# Designing a minibinder for a bacterial DUF2750 domain-containing protein

Target sequence: MKISQKQLEAVTALPGPKRYRHFVKVVADQEKVWGLYNNGWALAATNDENLTVFPVWPALEYAELCRASTWPDCTPKPIEIDEFIGTVIPELREEGIKLCIFCLANNRGVVPEYDEFLNDLNSALAQYE

Starting binder: MSEIEKFLEEAKELKKQGFFIYISFKKGYVLLEDPEGNEKRKDLTKEEVKELFKKAPQLFRGR

The predicted pose of the binder on its target:
């Protein structure tokens, strides 16, 4: 998906809950999720909650902003929706790793409960029938 | 220097040599992989794994 500079600026200015809704909408439409990869997936620690999170973005352009600032040795890599739901999420849950939805360098992403997130995502996917 | 800090300094040097370092929080280990794909596992407590990751999250990857 190609994103204009105007759209990039507008979406990155949204607060976390609105970026979460944008993420769910875009991922349901494009049927892929973006992470950062270099012989394994980038992970992050949250300072306040002692949480380990797996950061994800709705498009290459948003992942690239974070790559340049925080993970310079990684590359944006797409995960197809079936793999994300059927393989990646179950593995993260087993490890006790949570998702960080649409993290930005200066603005925290939403860290949802997995069942709530999967319900939101599956509901959005069903709307394309 | 603590054992965790000694490991982190060694890990930084190994990363420069092309090693990848994976981490498992639930099973309590780190896995060192050299450029040829050979693996060496170091078992740790869950608390040690969390402390290790928190001090230098950029050194580690999820598999």
């Amino acid at each position: 998906m190609k994103i204009s500079q105007k759209q990039l600026e507008a979406v990155t200015a949204l607060p976390g809950p609105k970026r979460y809704r944008h993420f769910v909408k875009v991922v349901a439409d494009q049927e892929k999720v973006w992470g950062l990869y270099n012989n394994g997936w980038a992970l992050a620690a949250t300072n306040d909650e002692n949480l380990t999170v797996f950061p994800v973005w709705p498009a290459l352009e948003y992942a690239e902003l974070c790559r340049a600032s925080t993970w310079p040795d990684c590359t944006p890599k797409p995960i197809e929706i079936d793999e994300f739901i059927g393989t990646v999420i179950p593995e993260l849950r087993e490890e006790g790793i949570k998702l960080c939805i649409f993290c930005l360098a200066n603005n925290r992403g939403v860290v949802p409960e997995y069942d709530e997130f999967l319900n939101d995502l599956n509901s959005a996917l069903a709307q394309y029938e | 220097m603590s054992e965790i800090e000694k490991f982190l300094e060694e890990a930084k040097e190994l990363k420069k040599q092309g090693f990848f370092i994976y981490i498992s929080f639930k099973k309590g280990y780190v896995l060192l992989e050299d450029p040829e794909g050979n693996e060496k596992r170091k078992d740790l407590t869950k608390e040690e794994v969390k402390e290790l990751f928190k001090k230098a999250p950029q050194l580690f990857r999820g598999r």

All structures and binding changes here are computed by a prediction model, not measured.

## The binder's first strand, second helix and loops

Trial 1. What follows from mutating the binder's F to T at position 53, in its second helix, and R to Y at position 61, in its tail?

Result: The pair is predicted to be harmful. Neither design docks convincingly, so contacts cannot say why.

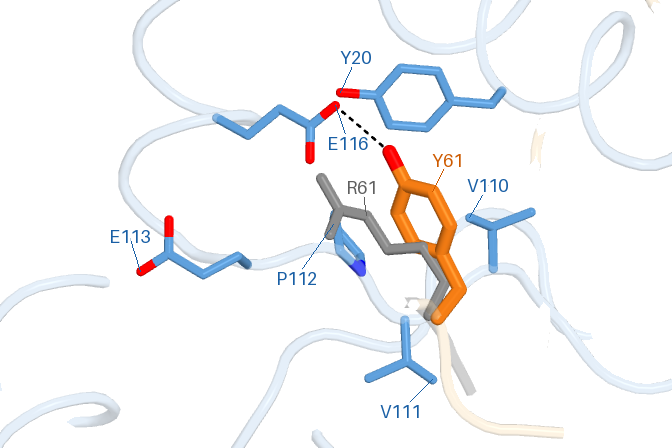
R to Y at position 61 near target Y20 and V110, with designs overlaid, the old side chain gray, the new orange and target residues blue. Dashes in these pictures mark polar contacts in a single prediction; the text follows the consensus of the predictions, so the two can differ.

Trial 2. What about F to K at position 20, in the first strand, F to R at position 53 and G to R at position 62, in the tail?

Result: Predicted affinity falls. The mutations add positive charge, but the binder's placement stays uncertain.

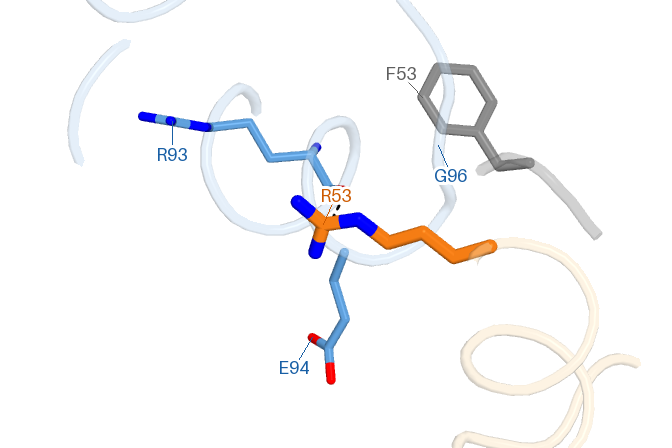
F to R at position 53, overlaid near target R93 and E94.

Trial 3. How do F to Y at position 20, F to V at loop position 25 and F to Q at position 53 fare?

Result: By the model, this variant is less likely to bind. Again there is no dependable interface to interpret.

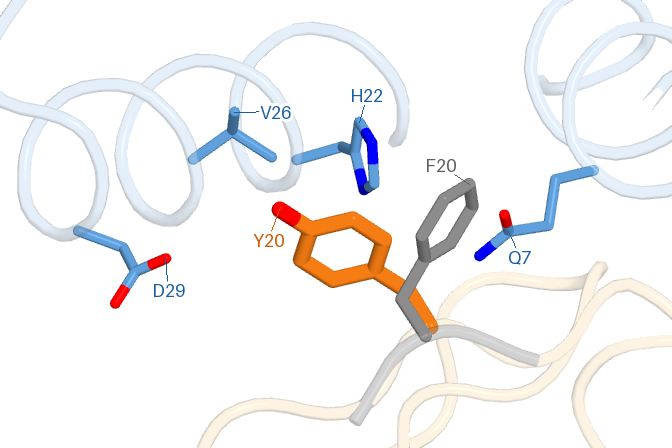
F to Y at position 20, overlaid near target H22 and V26.

Trial 4. What comes of F to K at position 25, K to I at neighbouring position 26 and K to Y at position 54, in the second helix?

Result: The set is predicted to be deleterious, and its docking is too uncertain to suggest a cause.

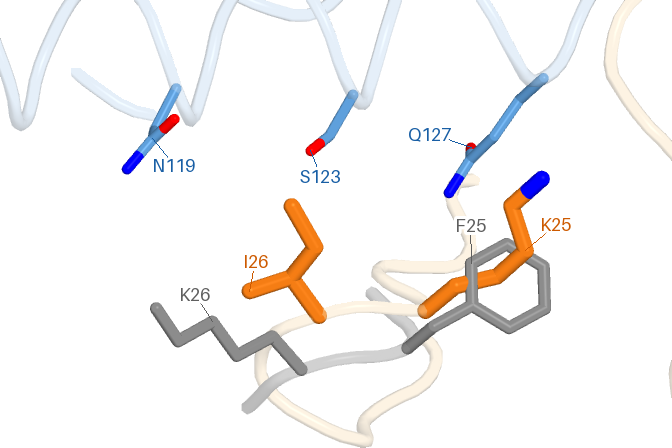
F to K at position 25 and K to I at position 26, overlaid near target N119 and S123.

Trial 5. And K to V at position 54, P to V at tail position 57 and R to H at position 61?

Result: Predicted affinity falls, still without a settled binding mode. The starting binder remains the current lead.

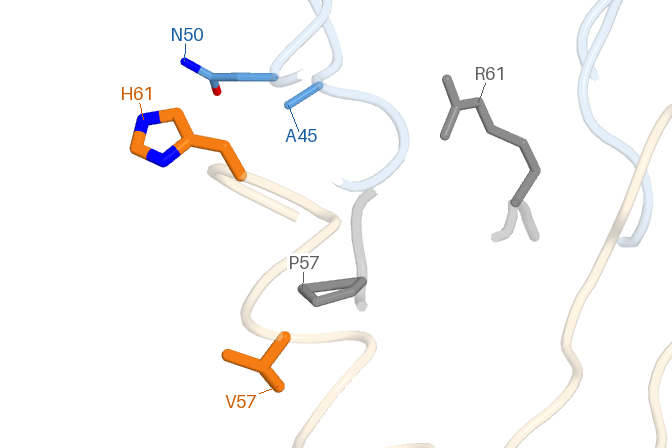
P to V at position 57 and R to H at position 61, overlaid near target A45 and N50.

Trial 6. What do F to N at position 20 and K to F at position 54 do?

Result: The modelled interface improves, making this the current lead. A credible pose appears, with binder N20 against target N39 and binder F54 against target A45, E49, N50 and L51. A ring plausibly suits the nonpolar A45 and L51 better than a charged lysine, though either mutation could be responsible.

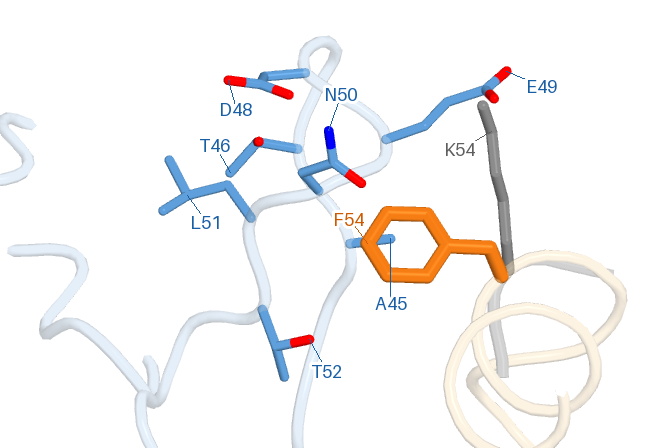
K to F at position 54, with target A45, N50 and L51.

## The binder's tail and the loop after its first strand

Trial 7. What happens with P to D at position 57 and R to K at position 61?

Result: The pair is predicted to be very harmful. Binder P57 only grazes target A45, while binder R61 rests on target G40 and forms a salt bridge with D73. The variant has no reliable pose. Lysine keeps the charge, so arginine's shape may matter, or proline's rigidity.

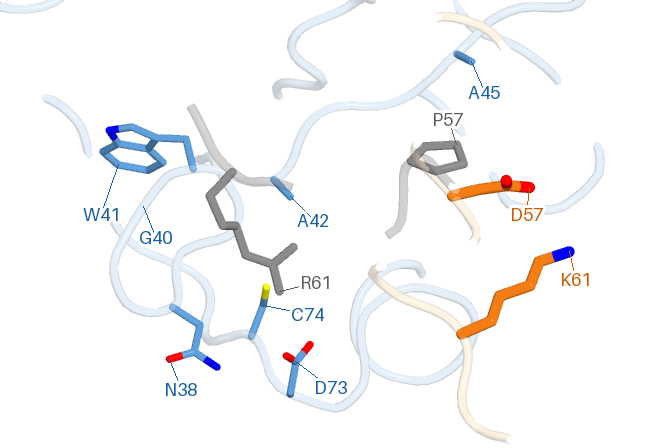
P to D at position 57 and R to K at position 61, overlaid near target G40, A45 and D73.

Trial 8. How does the binder respond to F to Y at position 25, K to E at loop position 27 and G to Y at position 62?

Result: Predicted affinity rises sharply, and this becomes the current lead. Binder G62 offers just a backbone hydrogen bond to target W41. Y62 keeps it and adds packing against target W41, L43, F54, L92 and I97, probably burying a hydrophobic patch that glycine cannot cover. Binder Y25 retains the old ring's contacts and gains a hydrogen bond to target T52. Position 27 makes no lasting contact either way. The individual contributions cannot be separated.

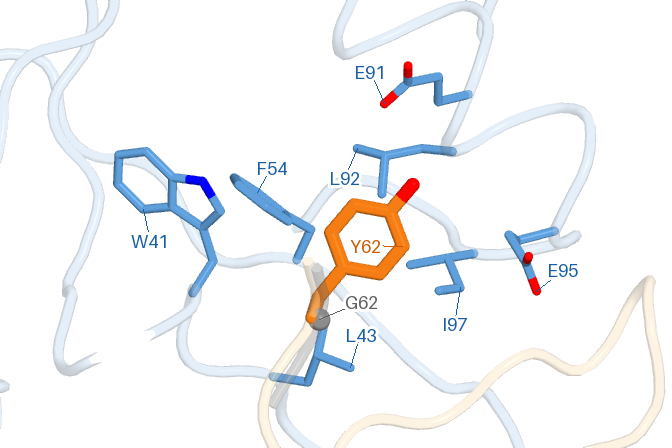
G to Y at position 62, with target W41, L43, F54, L92 and I97.

Trial 9. What is the effect of F to L at position 7, in the first helix, and Y to F at position 62?

Result: The pair is predicted to be neutral, and the current lead stands. Neither residue at position 7 engages the target. Binder F62 keeps tyrosine's contacts and also touches target E91 and E95, suggesting that the hydroxyl is dispensable.

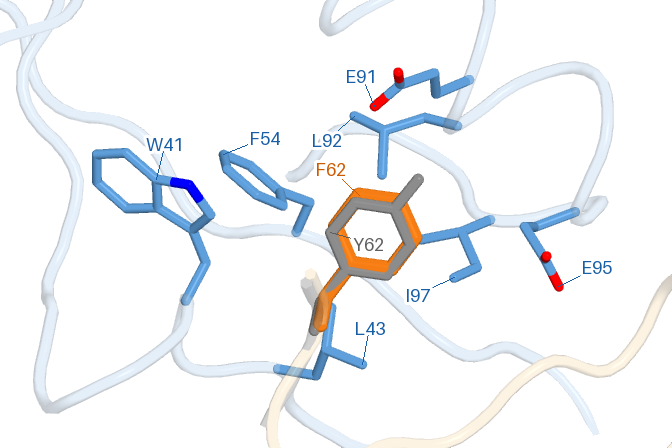
Y to F at position 62, with target W41, L43, E91 and E95.

## The binder's strands, helices and tail

Trial 10. Suppose Y to F at position 62 comes with Y to Q at position 22, in the first strand, and E to M at position 39, in the third?

Result: The modelled interface deteriorates. Binder Y22 lies against target N39 and hydrogen-bonds to its backbone; Q22 does neither, although binder N20 picks up such a bond. Binder F62 trades target I97 for E91, and binder position 39 stays clear of the target. These mixed changes identify no single cause.

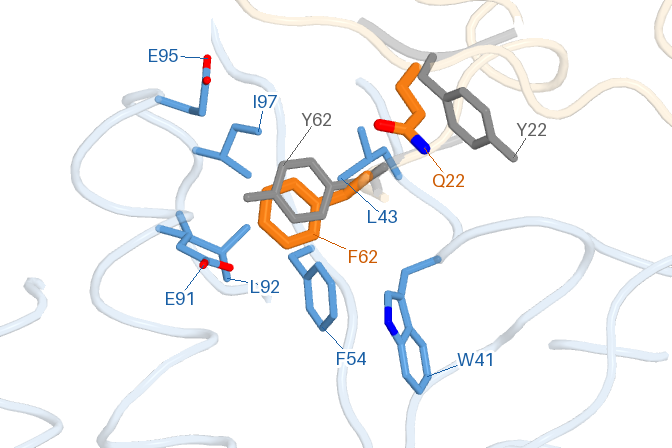
Y to F at position 62 and Y to Q at position 22, with target W41, L43 and I97.

Trial 11. What about I to G at position 23, in the first strand, K to Q at position 50, in the second helix, and R to A at position 61?

Result: By the model, the variant is far less likely to bind, and it lacks a trustworthy pose. In the current lead, these positions touch target L43, N50 and G40 respectively, with binder R61 also reaching target W41 and D73. Shortening all three probably removes too much support, and glycine may loosen the strand.

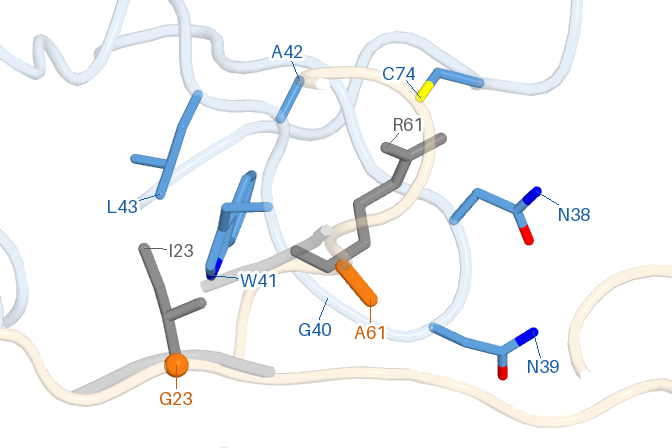
I to G at position 23 and R to A at position 61, overlaid near target G40, W41 and L43.

Trial 12. How do S to I at position 24, in the first strand, F to V at position 53 and R to F at position 61 fare?

Result: Predicted affinity falls steeply. The binder shifts, and its I24 cannot replace serine's hydrogen bond to target E95. Binder V53 gains a backbone bond to target T52 but loses the ring's packing on L43, A44, A45 and T52. Binder F61 touches target N38, G40 and C74 but cannot form the salt bridge to D73.

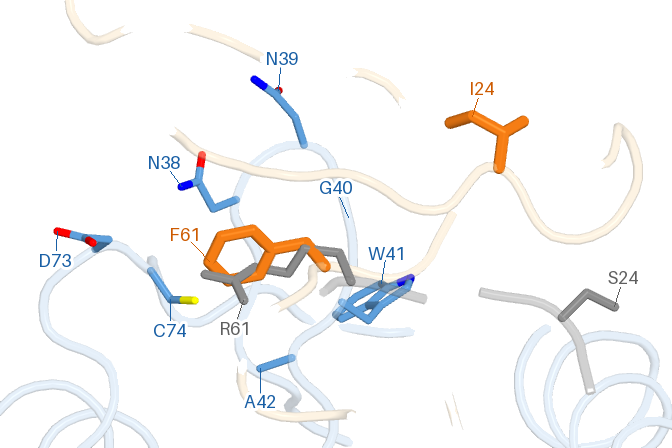
S to I at position 24 and R to F at position 61, with target G40, D73 and C74.

Trial 13. What results from A to L at position 11, in the first helix, with Y to Q at position 22 and Y to F at position 62?

Result: The combination is predicted to be beneficial and becomes the current lead. Binder Q22 again lets go of target N39, and binder F62 again trades target I97 for E91. Binder G18 and N20 gain hydrogen bonds to target N39, and binder R61 to target N38. Trial 10 shares two of these mutations yet goes the other way, and the differing positions, 11 and 39, have no stable target contacts. Leucine may steady the fold, but the contacts do not settle this.

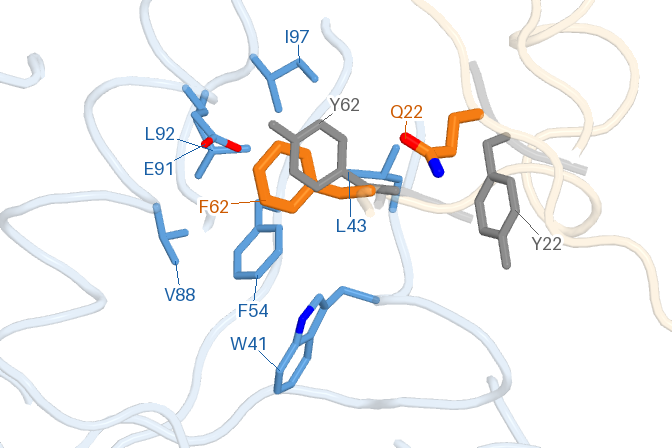
Y to F at position 62 and Y to Q at position 22, with target W41, L43 and E91.

## The binder's terminal residues and their partners

Trial 14. What do S to K at position 24 and R to V at position 63, the binder's C terminus, do?

Result: The modelled interface deteriorates badly. Binder R63 forms salt bridges with target E83 and E91, whereas V63 only brushes the surface. Binder K24 bonds to target N39's backbone in place of serine's bond to E95. Leaving those glutamates unpartnered is a likely cost.

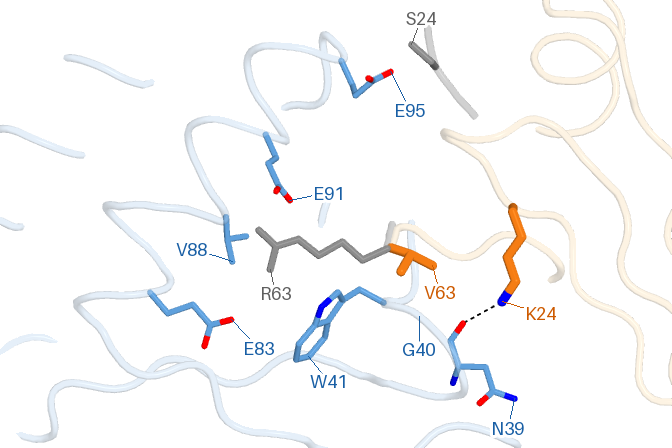
S to K at position 24 and R to V at position 63, with target E83, E91 and E95.

Trial 15. And F to Y at position 53, F to I at position 62 and R to T at position 63?

Result: These are predicted to be strongly deleterious. The pose moves, though binder Y53 keeps most of its packing and bonds to target A44's backbone. Binder I62 no longer packs against target W41, E91 or L92, and T63 loses both salt bridges. The smaller, uncharged tail seems a poorer match.

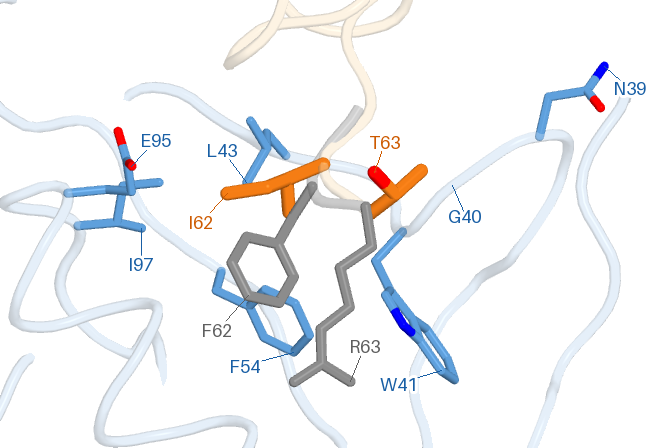
F to I at position 62 and R to T at position 63, with target W41, L43 and F54.

Trial 16. What happens with F to K at position 53, R to F at position 61 and F to R at position 62?

Result: Predicted affinity falls a long way, and no convincing pose remains. Charges replace two rings that cover largely nonpolar surface around target L43, which is probably costly. Binder F61 also lacks arginine's side-chain hydrogen-bond donors.

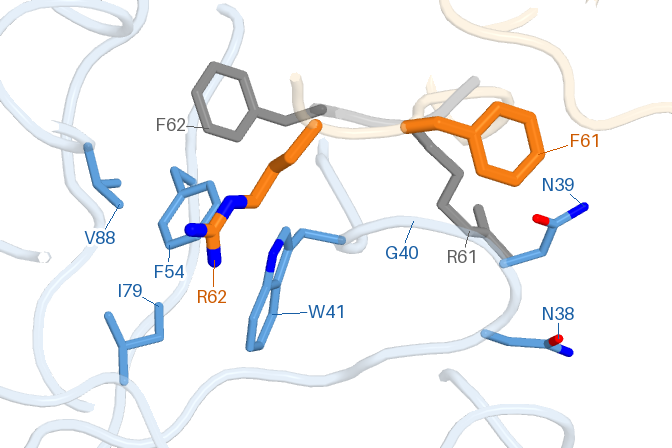
R to F at position 61 and F to R at position 62, overlaid near target G40, W41 and F54.

Trial 17. What comes of N to Q at position 20, F to W at position 54 and R to Y at position 61?

Result: The variant is much less likely to bind, by the model. Binder Q20's hydrogen bond moves from target N39 to N38, and binder W54 leaves target L51 for T46 and N47. Binder Y61 packs more widely but loses arginine's bonds to the backbone of target N38 and G40. The unmutated binder R63 loses both salt bridges, suggesting that the added bulk disturbs the tail.

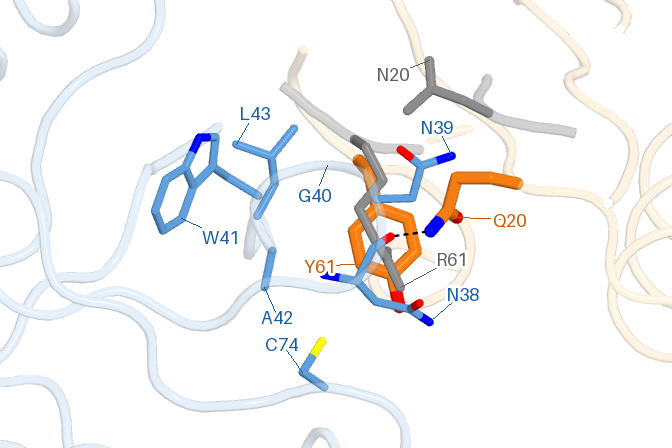
N to Q at position 20 and R to Y at position 61, with target N38, N39 and G40.

## What this target wants from a binder

The best design comes from trial 13 and builds on trials 6 and 8. Its modelled interface is confident and far better than the start's.

Final binder: MSEIEKFLEELKELKKQGFNIQISYKEGYVLLEDPEGNEKRKDLTKEEVKELFFKAPQLFRFR

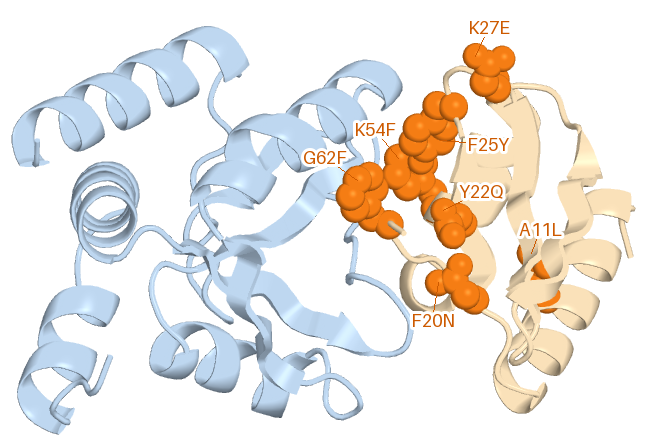
The final complex, with the target pale blue, the binder pale orange and side chains that differ from the start as orange spheres.

The predictions favor aromatic rings on the target's nonpolar surface: F or Y at binder position 62 against target W41, L43, F54 and L92, and F at binder positions 53 and 54 around target A45.

They favor polar partners around those rings. Binder R61 and N20 hydrogen-bond to the target's N38 to G40 backbone, and binder R63 pairs with target E83 and E91. Binder S24 bonds to target E95, binder Y25 to target T52, and binder K26 pairs with target E94.

The predictions argue against replacing R61 or R63, or putting smaller or charged side chains in place of the rings at 53 and 62. Because every trial combines mutations, these preferences are inferences from sets of changes.